User: What chemical problem does this site on a Bacillota tail fiber protein pose for an antibody Fv?

Target: MQNVGEIKLFAYDDVPCGYLECRGQKLEIVKYPKLYMMIGSKYGDCDERHFYLPNLSAEVPTGMRYCIAYMGEVPRINDEGEEK

Starting Fv: VH: DVQLQESGPSLVKPSQTLSLTCSVTGDSITNDEWSWIRKFPGNRLEYMGYVSSKGRTLYNPSLKSRISITRDTSKNQYYLDLNSVTTEDTATYYCANLNRDYWGQGTLVTVSA VL: DIVLTQSPATLSVTPGNSVSLSCRASQSVDENLHWYQQKSHESPRLLIKFASERVSGIPSRFSGSGSGTDFTLSINSVETEDFGMYFCQQGYLFPYTFGGGTKLEIK

Co-folded model of the target and the binder:
């Protein structure tokens, strides 16, 4: 099971189950509550019911797509590994 | 090793605010989403809402503006406030983290005149 | 809200026999359906996540299947420790919702 909020690059035409293509689309919080928990309003302010995905479409190799996982395990952040 | 423990009054009068505390040991409440869930007489479970690792909240619309979930990270506690209660709010209240399958043992709150 | 309908409400079984518990959703929840066990005076315990993924430490006699709207929890060779309540829970659309439960009791 993938981790919610992981972004992967896919070479095939279909978006895998549990993923959304990163095209900057507006999503409803109630439909993607765990993804909202992970990324919040980081990719643009919206209203109290929506949030945005990142838009990575300009940075993708031809025939490929960046996709973000909206279903799966919620990752734990290891703060100890980020000390300077 | 993670333990969740509910605390608060077991009896609340109608129209008052029901206030509960969840004390968490063995894990930090800044690391995940933390929820309140209640079980009514007759075994009906209701997900009430959560507070996330970054302090975001999301509430069940059935509770509208009656619900507030807050936290105190220095005490490693999070809280439920449910205002304007009626006898229909009588239930066993659980604090929980569904991502890790952590649950408190539950506390029965009776709303009665 | 997505309504989860569990059947049967009560299931009486002799230890050693196998059973299937049903959960039906009012709209598709894909695989975002989870199964909990709750014994008397205990908190719920997650058995199966995402329709079919058994949680670490859960006996292999428990298995889940289904997708979309129809889901099944199967218990092969029920043991006396398995009696209690079973709930399905969807995590597809907020608010998350639970089924009404199936009581598994000794015949």
């Amino acid at each position: 099971m993938q981790n919610v909020g992981e972004i992967k690059l896919f070479a095939y035409d279909d978006v895998p189950c549990g993923y959304l293509e990163c095209r900057g689309q507006k999503l409803e919080i109630v439909k993607y509550p765990k993804l909202y928990m992970m990324i919040g309003s980081k990719y643009g302010d919206c209203d109290e019911r929506h949030f945005y995905l990142p838009n990575l479409s300009a940075e993708v190799p031809t025939g490929m797509r960046y996709c973000i996982a909206y279903m799966g395990e919620v990752p734990r952040i290891n703060d100890e590994g980020e000390e300077k | 090793d993670v333990q969740l423990q509910e605390s608060g009054p077991s009896l609340v009068k109608p129209s008052q605010t029901l206030s509960l505390t969840c004390s968490v040991t063995g894990d930090s409440i800044t690391n995940d989403e933390w929820s309140w869930i209640r079980k009514f007489p007759g075994n009906r479970l209701e997900y009430m809402g959560y507070v996330s690792s970054k302090g975001r909240t999301l509430y069940n619309p059935s509770l509208k503006s009656r619900i507030s979930i807050t936290r105190d990270t220095s005490k490693n506690q999070y809280y439920l406030d449910l205002n304007s209660v009626t006898t229909e709010d009588t239930a066993t209240y659980y604090c929980a983290n569904l991502n890790r399958d952590y649950w408190g043992q539950g506390t029965l709150v009776t709303v009665s005149a | 809200d997505i309504v989860l309908t569990q059947s049967p409400a009560t299931l009486s079984v002799t230890p050693g026999n196998s059973v299937s518990l049903s959960c039906r959703a009012s709209q598709s929840v894909d695989e975002n359906l989870h199964w909990y066990q709750q014994k008397s005076h205990e908190s719920p315990r997650l058995l199966i996540k995402f329709a079919s993924e058994r949680v670490s430490g859960i006996p292999s006699r428990f298995s889940g299947s289904g997708s979309g709207t129809d889901f099944t929890l199967s218990i092969n060779s029920v043991e006396t420790e398995d009696f209690g309540m079973y709930f399905c829970q969807q995590g597809y659309l907020f608010p998350y919702t639970f089924g009404g439960g199936t009581k598994l009791e000794i015949k």

Reply: Its helices and loops mix greasy side chains with charges of both signs, so a binder must cover nonpolar surface while accommodating the charges beside it. All structures and outcomes here are computed, with no affinity measured. Numbering runs sequentially along the heavy chain (HC), light chain (LC) and target.

User: In the starting parent, LC N32 rests against target M71, and LC E53 sits near the like-charged target E73. What about N to I at position 32 with E to L at 53?

Reply: Predicted affinity falls. The variant has no reliable pose, so why removing a possible repulsion fails to pay off is unclear.

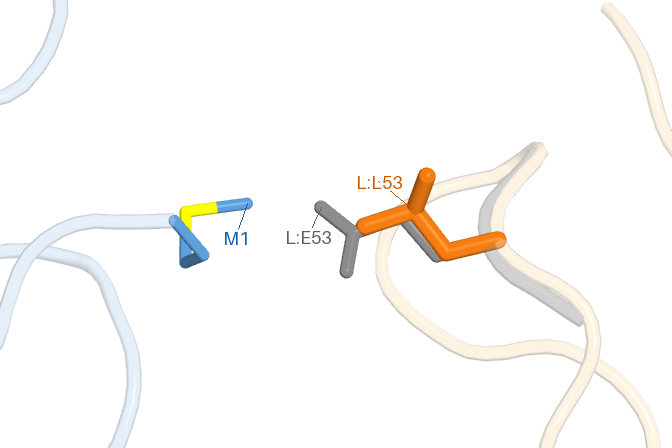
LC E53L near target M1, overlaid on the parent's pose, with the old side chain gray, the new orange and the target blue. These views use one predicted model apiece and draw its polar contacts as dashes; the text goes by what most predictions agree on, which may be fewer bonds.

User: HC N31 grazes target R76, and HC R56 lies against target Y36. What about N to W at position 31 with R to F at 56?

Reply: Predicted binding is about the same, and the pose is uncertain. The parent stays.

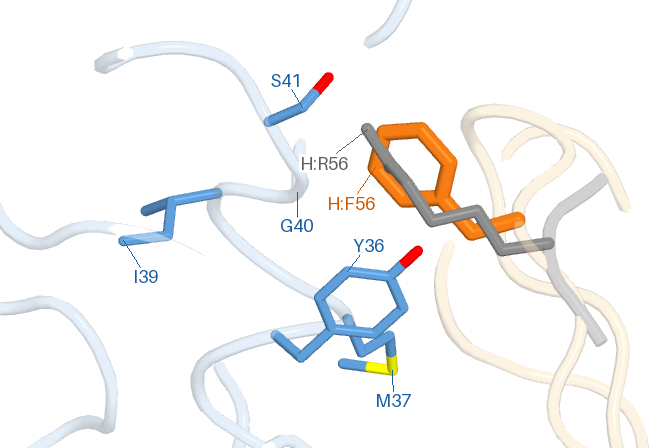
HC R56F with target Y36, M37 and G40.

User: HC E33 forms a salt bridge with target K34 and touches M37. Suppose we make E to H at position 33, plus R to Y at HC 56, beside target Y36?

Reply: Predicted affinity rises sharply, and this becomes the parent. HC H33 gives up the bridge but keeps M37, while HC Y56 spreads across target Y36, G40 and S41. HC N31, Y50 and R100 gain hydrogen bonds to the target backbone at D79, M37 and P75, respectively. The flat rings may let the heavy chain seat more closely, though neither change can be credited alone.

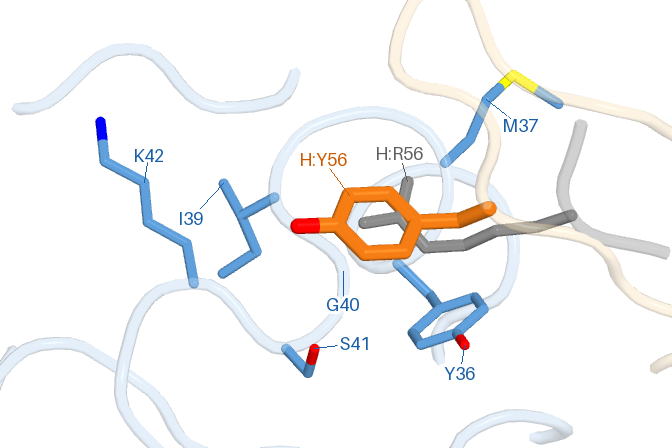
HC R56Y with target Y36, G40 and S41.

User: HC H33 touches target M37, and LC L93 touches target V30 and K31. What follows from H to V at position 33 and L to Y at 93?

Reply: The predicted effect is strongly negative. HC V33 still reaches M37, but LC Y93 loses V30, and HC N31 loses its bond to D79. Either new shape may fit poorly.

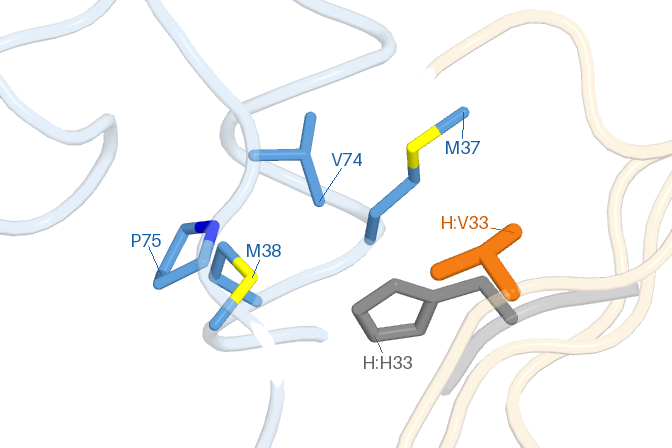
HC H33V with target M37, M38 and V74.

User: LC K49 pairs with target E73. LC F94 covers target V30 and P33, with a backbone hydrogen bond to V30. How about K to E at position 49 and F to W at 94?

Reply: This variant is predicted to bind much worse. Its placement is unresolved, but glutamate would plausibly repel E73, and tryptophan may be too bulky.

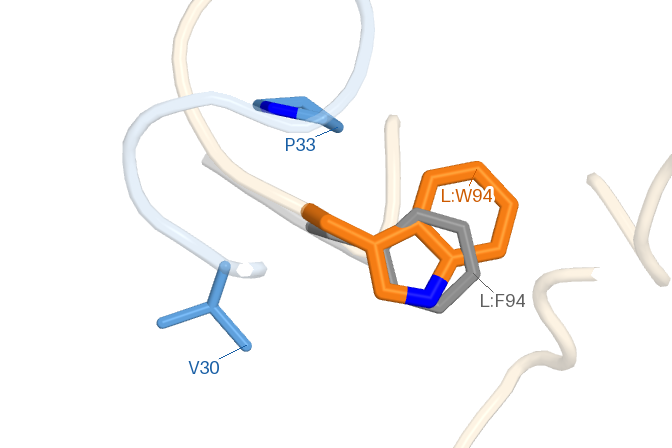
LC F94W with target V30 and P33.

User: HC Y50 hydrogen-bonds to the backbone of target P33 and M37, and HC K54 forms a salt bridge with target E83. And Y to K at position 50 with K to Y at 54?

Reply: The pair is computed to be highly unfavorable. No dependable pose emerges, though giving up both the tyrosine's bonds and the bridge could explain it.

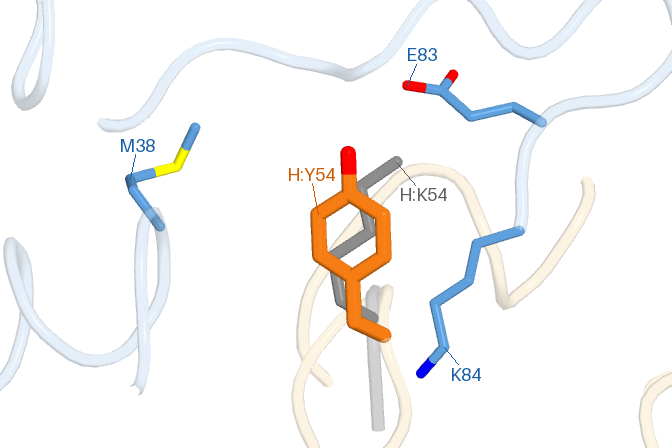
HC K54Y overlaid on the parent's pose, near target M38, E83 and K84.

User: What about L to K alone at LC position 93, where leucine meets target V30 and K31?

Reply: Predicted affinity drops steeply. The geometry is uncertain, but a positive charge probably suits neither greasy V30 nor positive K31.

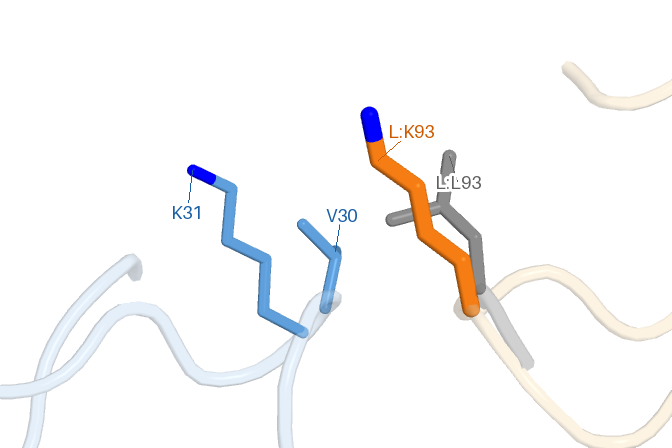
LC L93K overlaid on the parent's pose, beside target V30 and K31.

User: HC R100 bonds to the backbone of target V74 and P75 and leans on R76. What if we make R to Q at position 100, with L to V at LC 93, next to target V30 and K31?

Reply: That is expected to hurt considerably. HC Q100 bonds to R76 instead of those backbone groups, and LC V93 only brushes V30. HC D32 gains a salt bridge with R76, but HC Y50 loses its M37 bond. Both replacements may be too short.

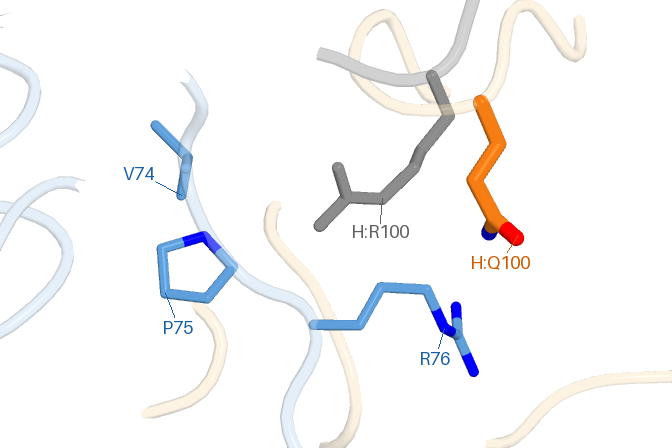
HC R100Q with target V74, P75 and R76.

User: LC L93 and F94 together cover target V30, K31 and P33. How do L to D at position 93 and F to I at 94 fare?

Reply: They are predicted to bind far worse, without a trustworthy pose. Aspartate might seem a partner for K31, but both changes remove nonpolar surface that this patch may need.

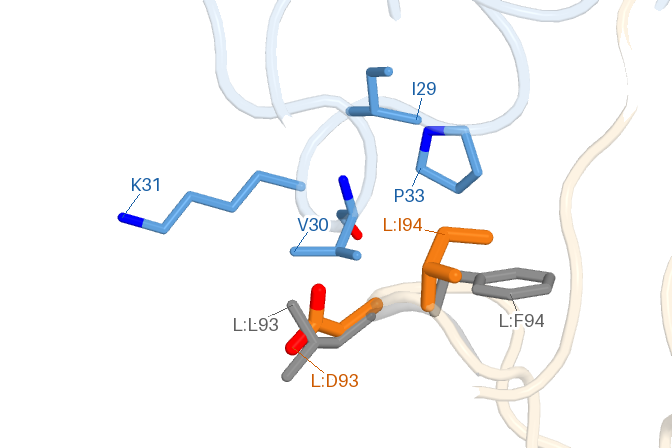
LC L93D and F94I overlaid on the parent's pose, near target V30, K31 and P33.

User: HC Y56 spans target Y36, G40 and S41, while HC L58 contacts target I29 and P33. What about Y to H at position 56 and L to R at 58?

Reply: Predicted affinity falls a long way. The new contacts cannot be assigned, but a smaller ring and a charge against nonpolar residues are plausible costs.

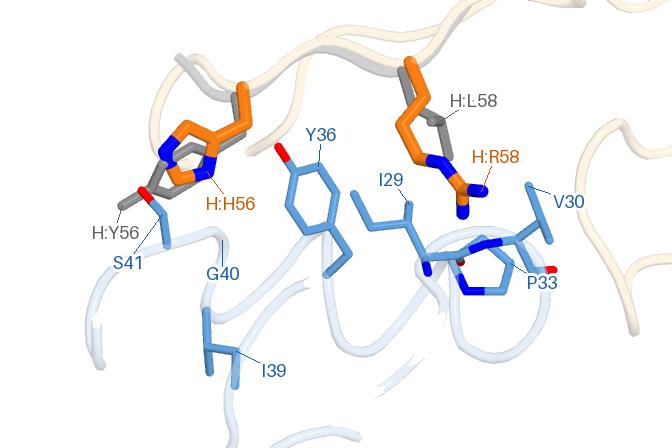
HC Y56H and L58R overlaid on the parent's pose, near target I29, P33 and Y36.

User: LC K49 bridges to target E73, and LC L93 meets target V30 and K31. Suppose we make K to Y at position 49 and L to Y at 93?

Reply: The predicted effect is heavily negative, with the pose in doubt. Tyrosine cannot form the salt bridge, and it may fit position 93 poorly.

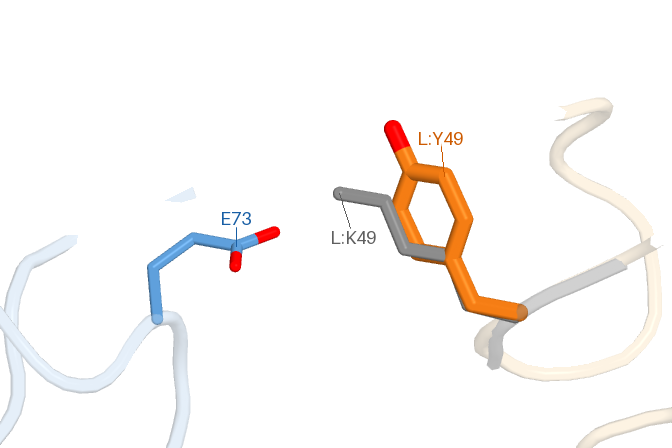
LC K49Y overlaid on the parent's pose, beside target E73.

User: LC Y92 only skims target V30 and K31. What does Y to M at position 92 do?

Reply: It is computed to be favorable and becomes the parent. LC M92 makes only glancing contact with target K31 and P33, which does not explain the gain.

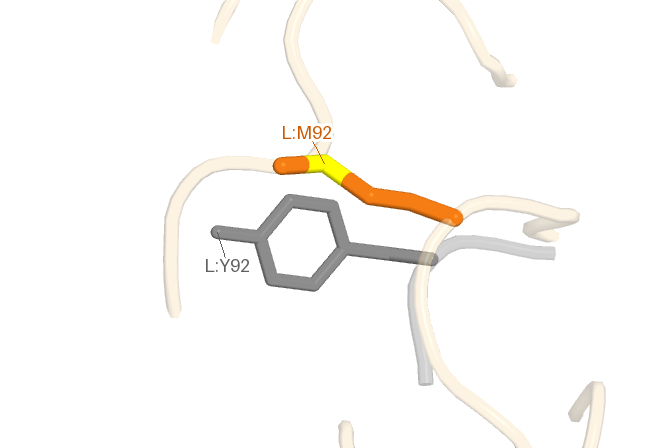
LC Y92M, with no target residue close enough to draw.

User: LC L93 now touches target K31, and LC F94 still holds target V30 and P33. What about L to K at position 93 with F to Y at 94?

Reply: Much worse binding is predicted, and no pose is convincing. That lysine is already unfavorable alone in the earlier parent, so tyrosine's share is unknown.

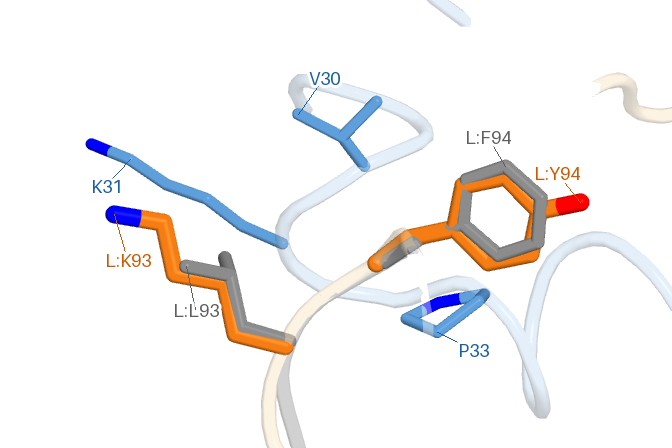
LC L93K and F94Y overlaid on the parent's pose, near target V30, K31 and P33.

User: HC Y50 bonds to the backbone of target P33 and M37, and HC N99 touches target V74. And Y to F at position 50 with N to V at 99?

Reply: These changes are expected to hurt badly. HC F50 still touches M37 and HC V99 keeps V74, but both hydrogen bonds vanish. The missing hydroxyl is a likely cause, though it is not isolated.

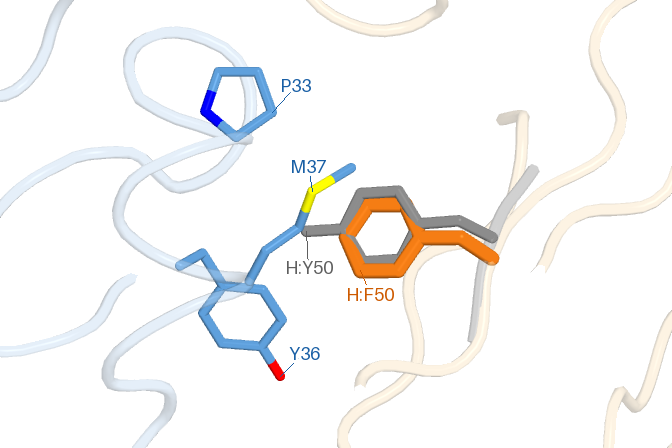
HC Y50F with target P33, Y36 and M37.

User: LC E31 has no steady target contact, and LC Y96 rests on target P33. How about E to N at position 31 and Y to F at 96?

Reply: Predicted affinity rises, making this the parent. LC F96 touches target K34 as well as P33, LC N31 grazes M1, and LC D30 gains contact with M71. Shedding a hydroxyl with no evident partner may ease burial, but either change could be responsible.

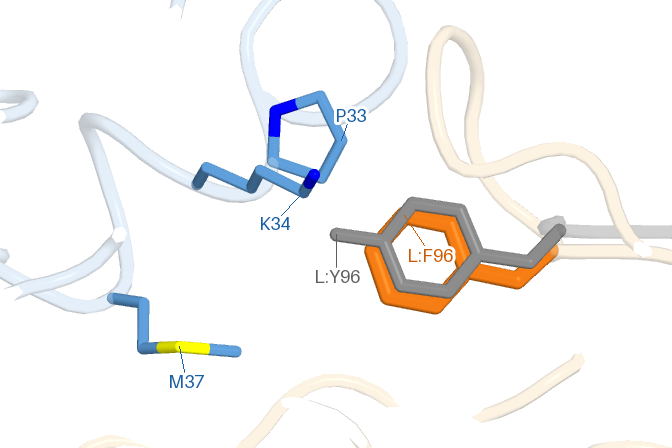
LC Y96F with target P33, K34 and M37.

User: HC T30 lightly touches target I77, and LC F96 sits against target P33 and K34. What about T to W at position 30 and F to L at 96?

Reply: The combination is computed to be very unfavorable. With no secure pose, crowding by tryptophan and loss of the ring's coverage remain guesses.

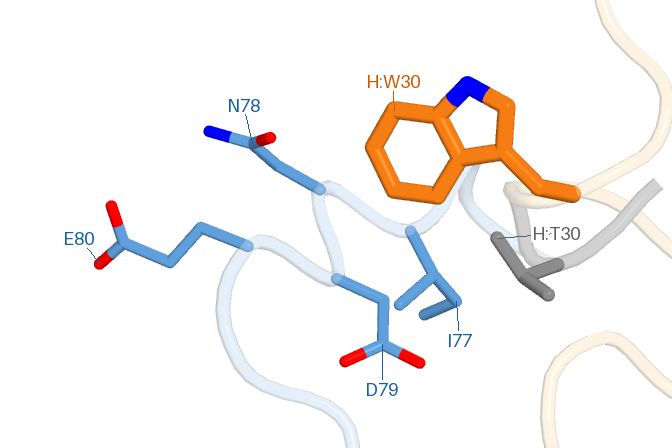
HC T30W with target I77, N78 and D79.

User: Which design is best overall, and what does this target want?

Reply: The best carries HC E33H and R56Y with LC E31N, Y92M and Y96F. It is predicted to bind far better than the start, with a confidently modelled interface.

Best design: VH: DVQLQESGPSLVKPSQTLSLTCSVTGDSITNDHWSWIRKFPGNRLEYMGYVSSKGYTLYNPSLKSRISITRDTSKNQYYLDLNSVTTEDTATYYCANLNRDYWGQGTLVTVSA VL: DIVLTQSPATLSVTPGNSVSLSCRASQSVDNNLHWYQQKSHESPRLLIKFASERVSGIPSRFSGSGSGTDFTLSINSVETEDFGMYFCQQGMLFPFTFGGGTKLEIK

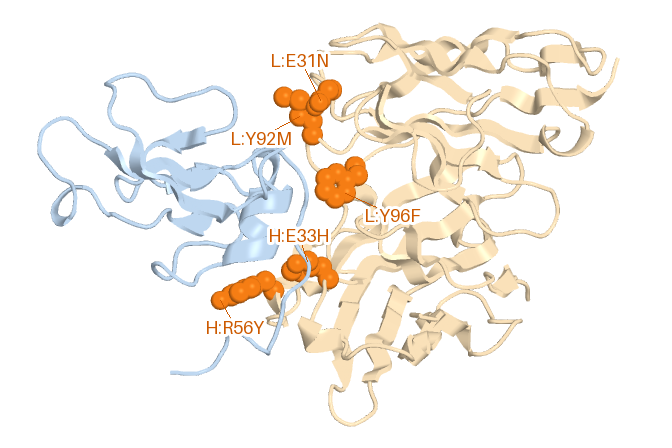
The whole final complex, with the target pale blue, the binder pale orange and side chains that differ from the start as orange spheres.

The predictions favor rings and nonpolar side chains over the target's helical surface: HC H33 on M37, HC Y56 on Y36, HC L58 on I29, LC L93 beside K31, and LC F94 and F96 around P33. They also favor hydrogen bonds to the target backbone from HC Y50 and R100, and salt bridges from LC K49 to E73 and HC D27 to R76.

They disfavor lysine at LC 93, and every other replacement tried there also belongs to a variant predicted to bind worse. Since most changes come in pairs, the other cautions are tentative: avoid adding charge against the nonpolar patches, shrinking the side chains that cover them, or removing groups that bond to the target backbone or pair with E73.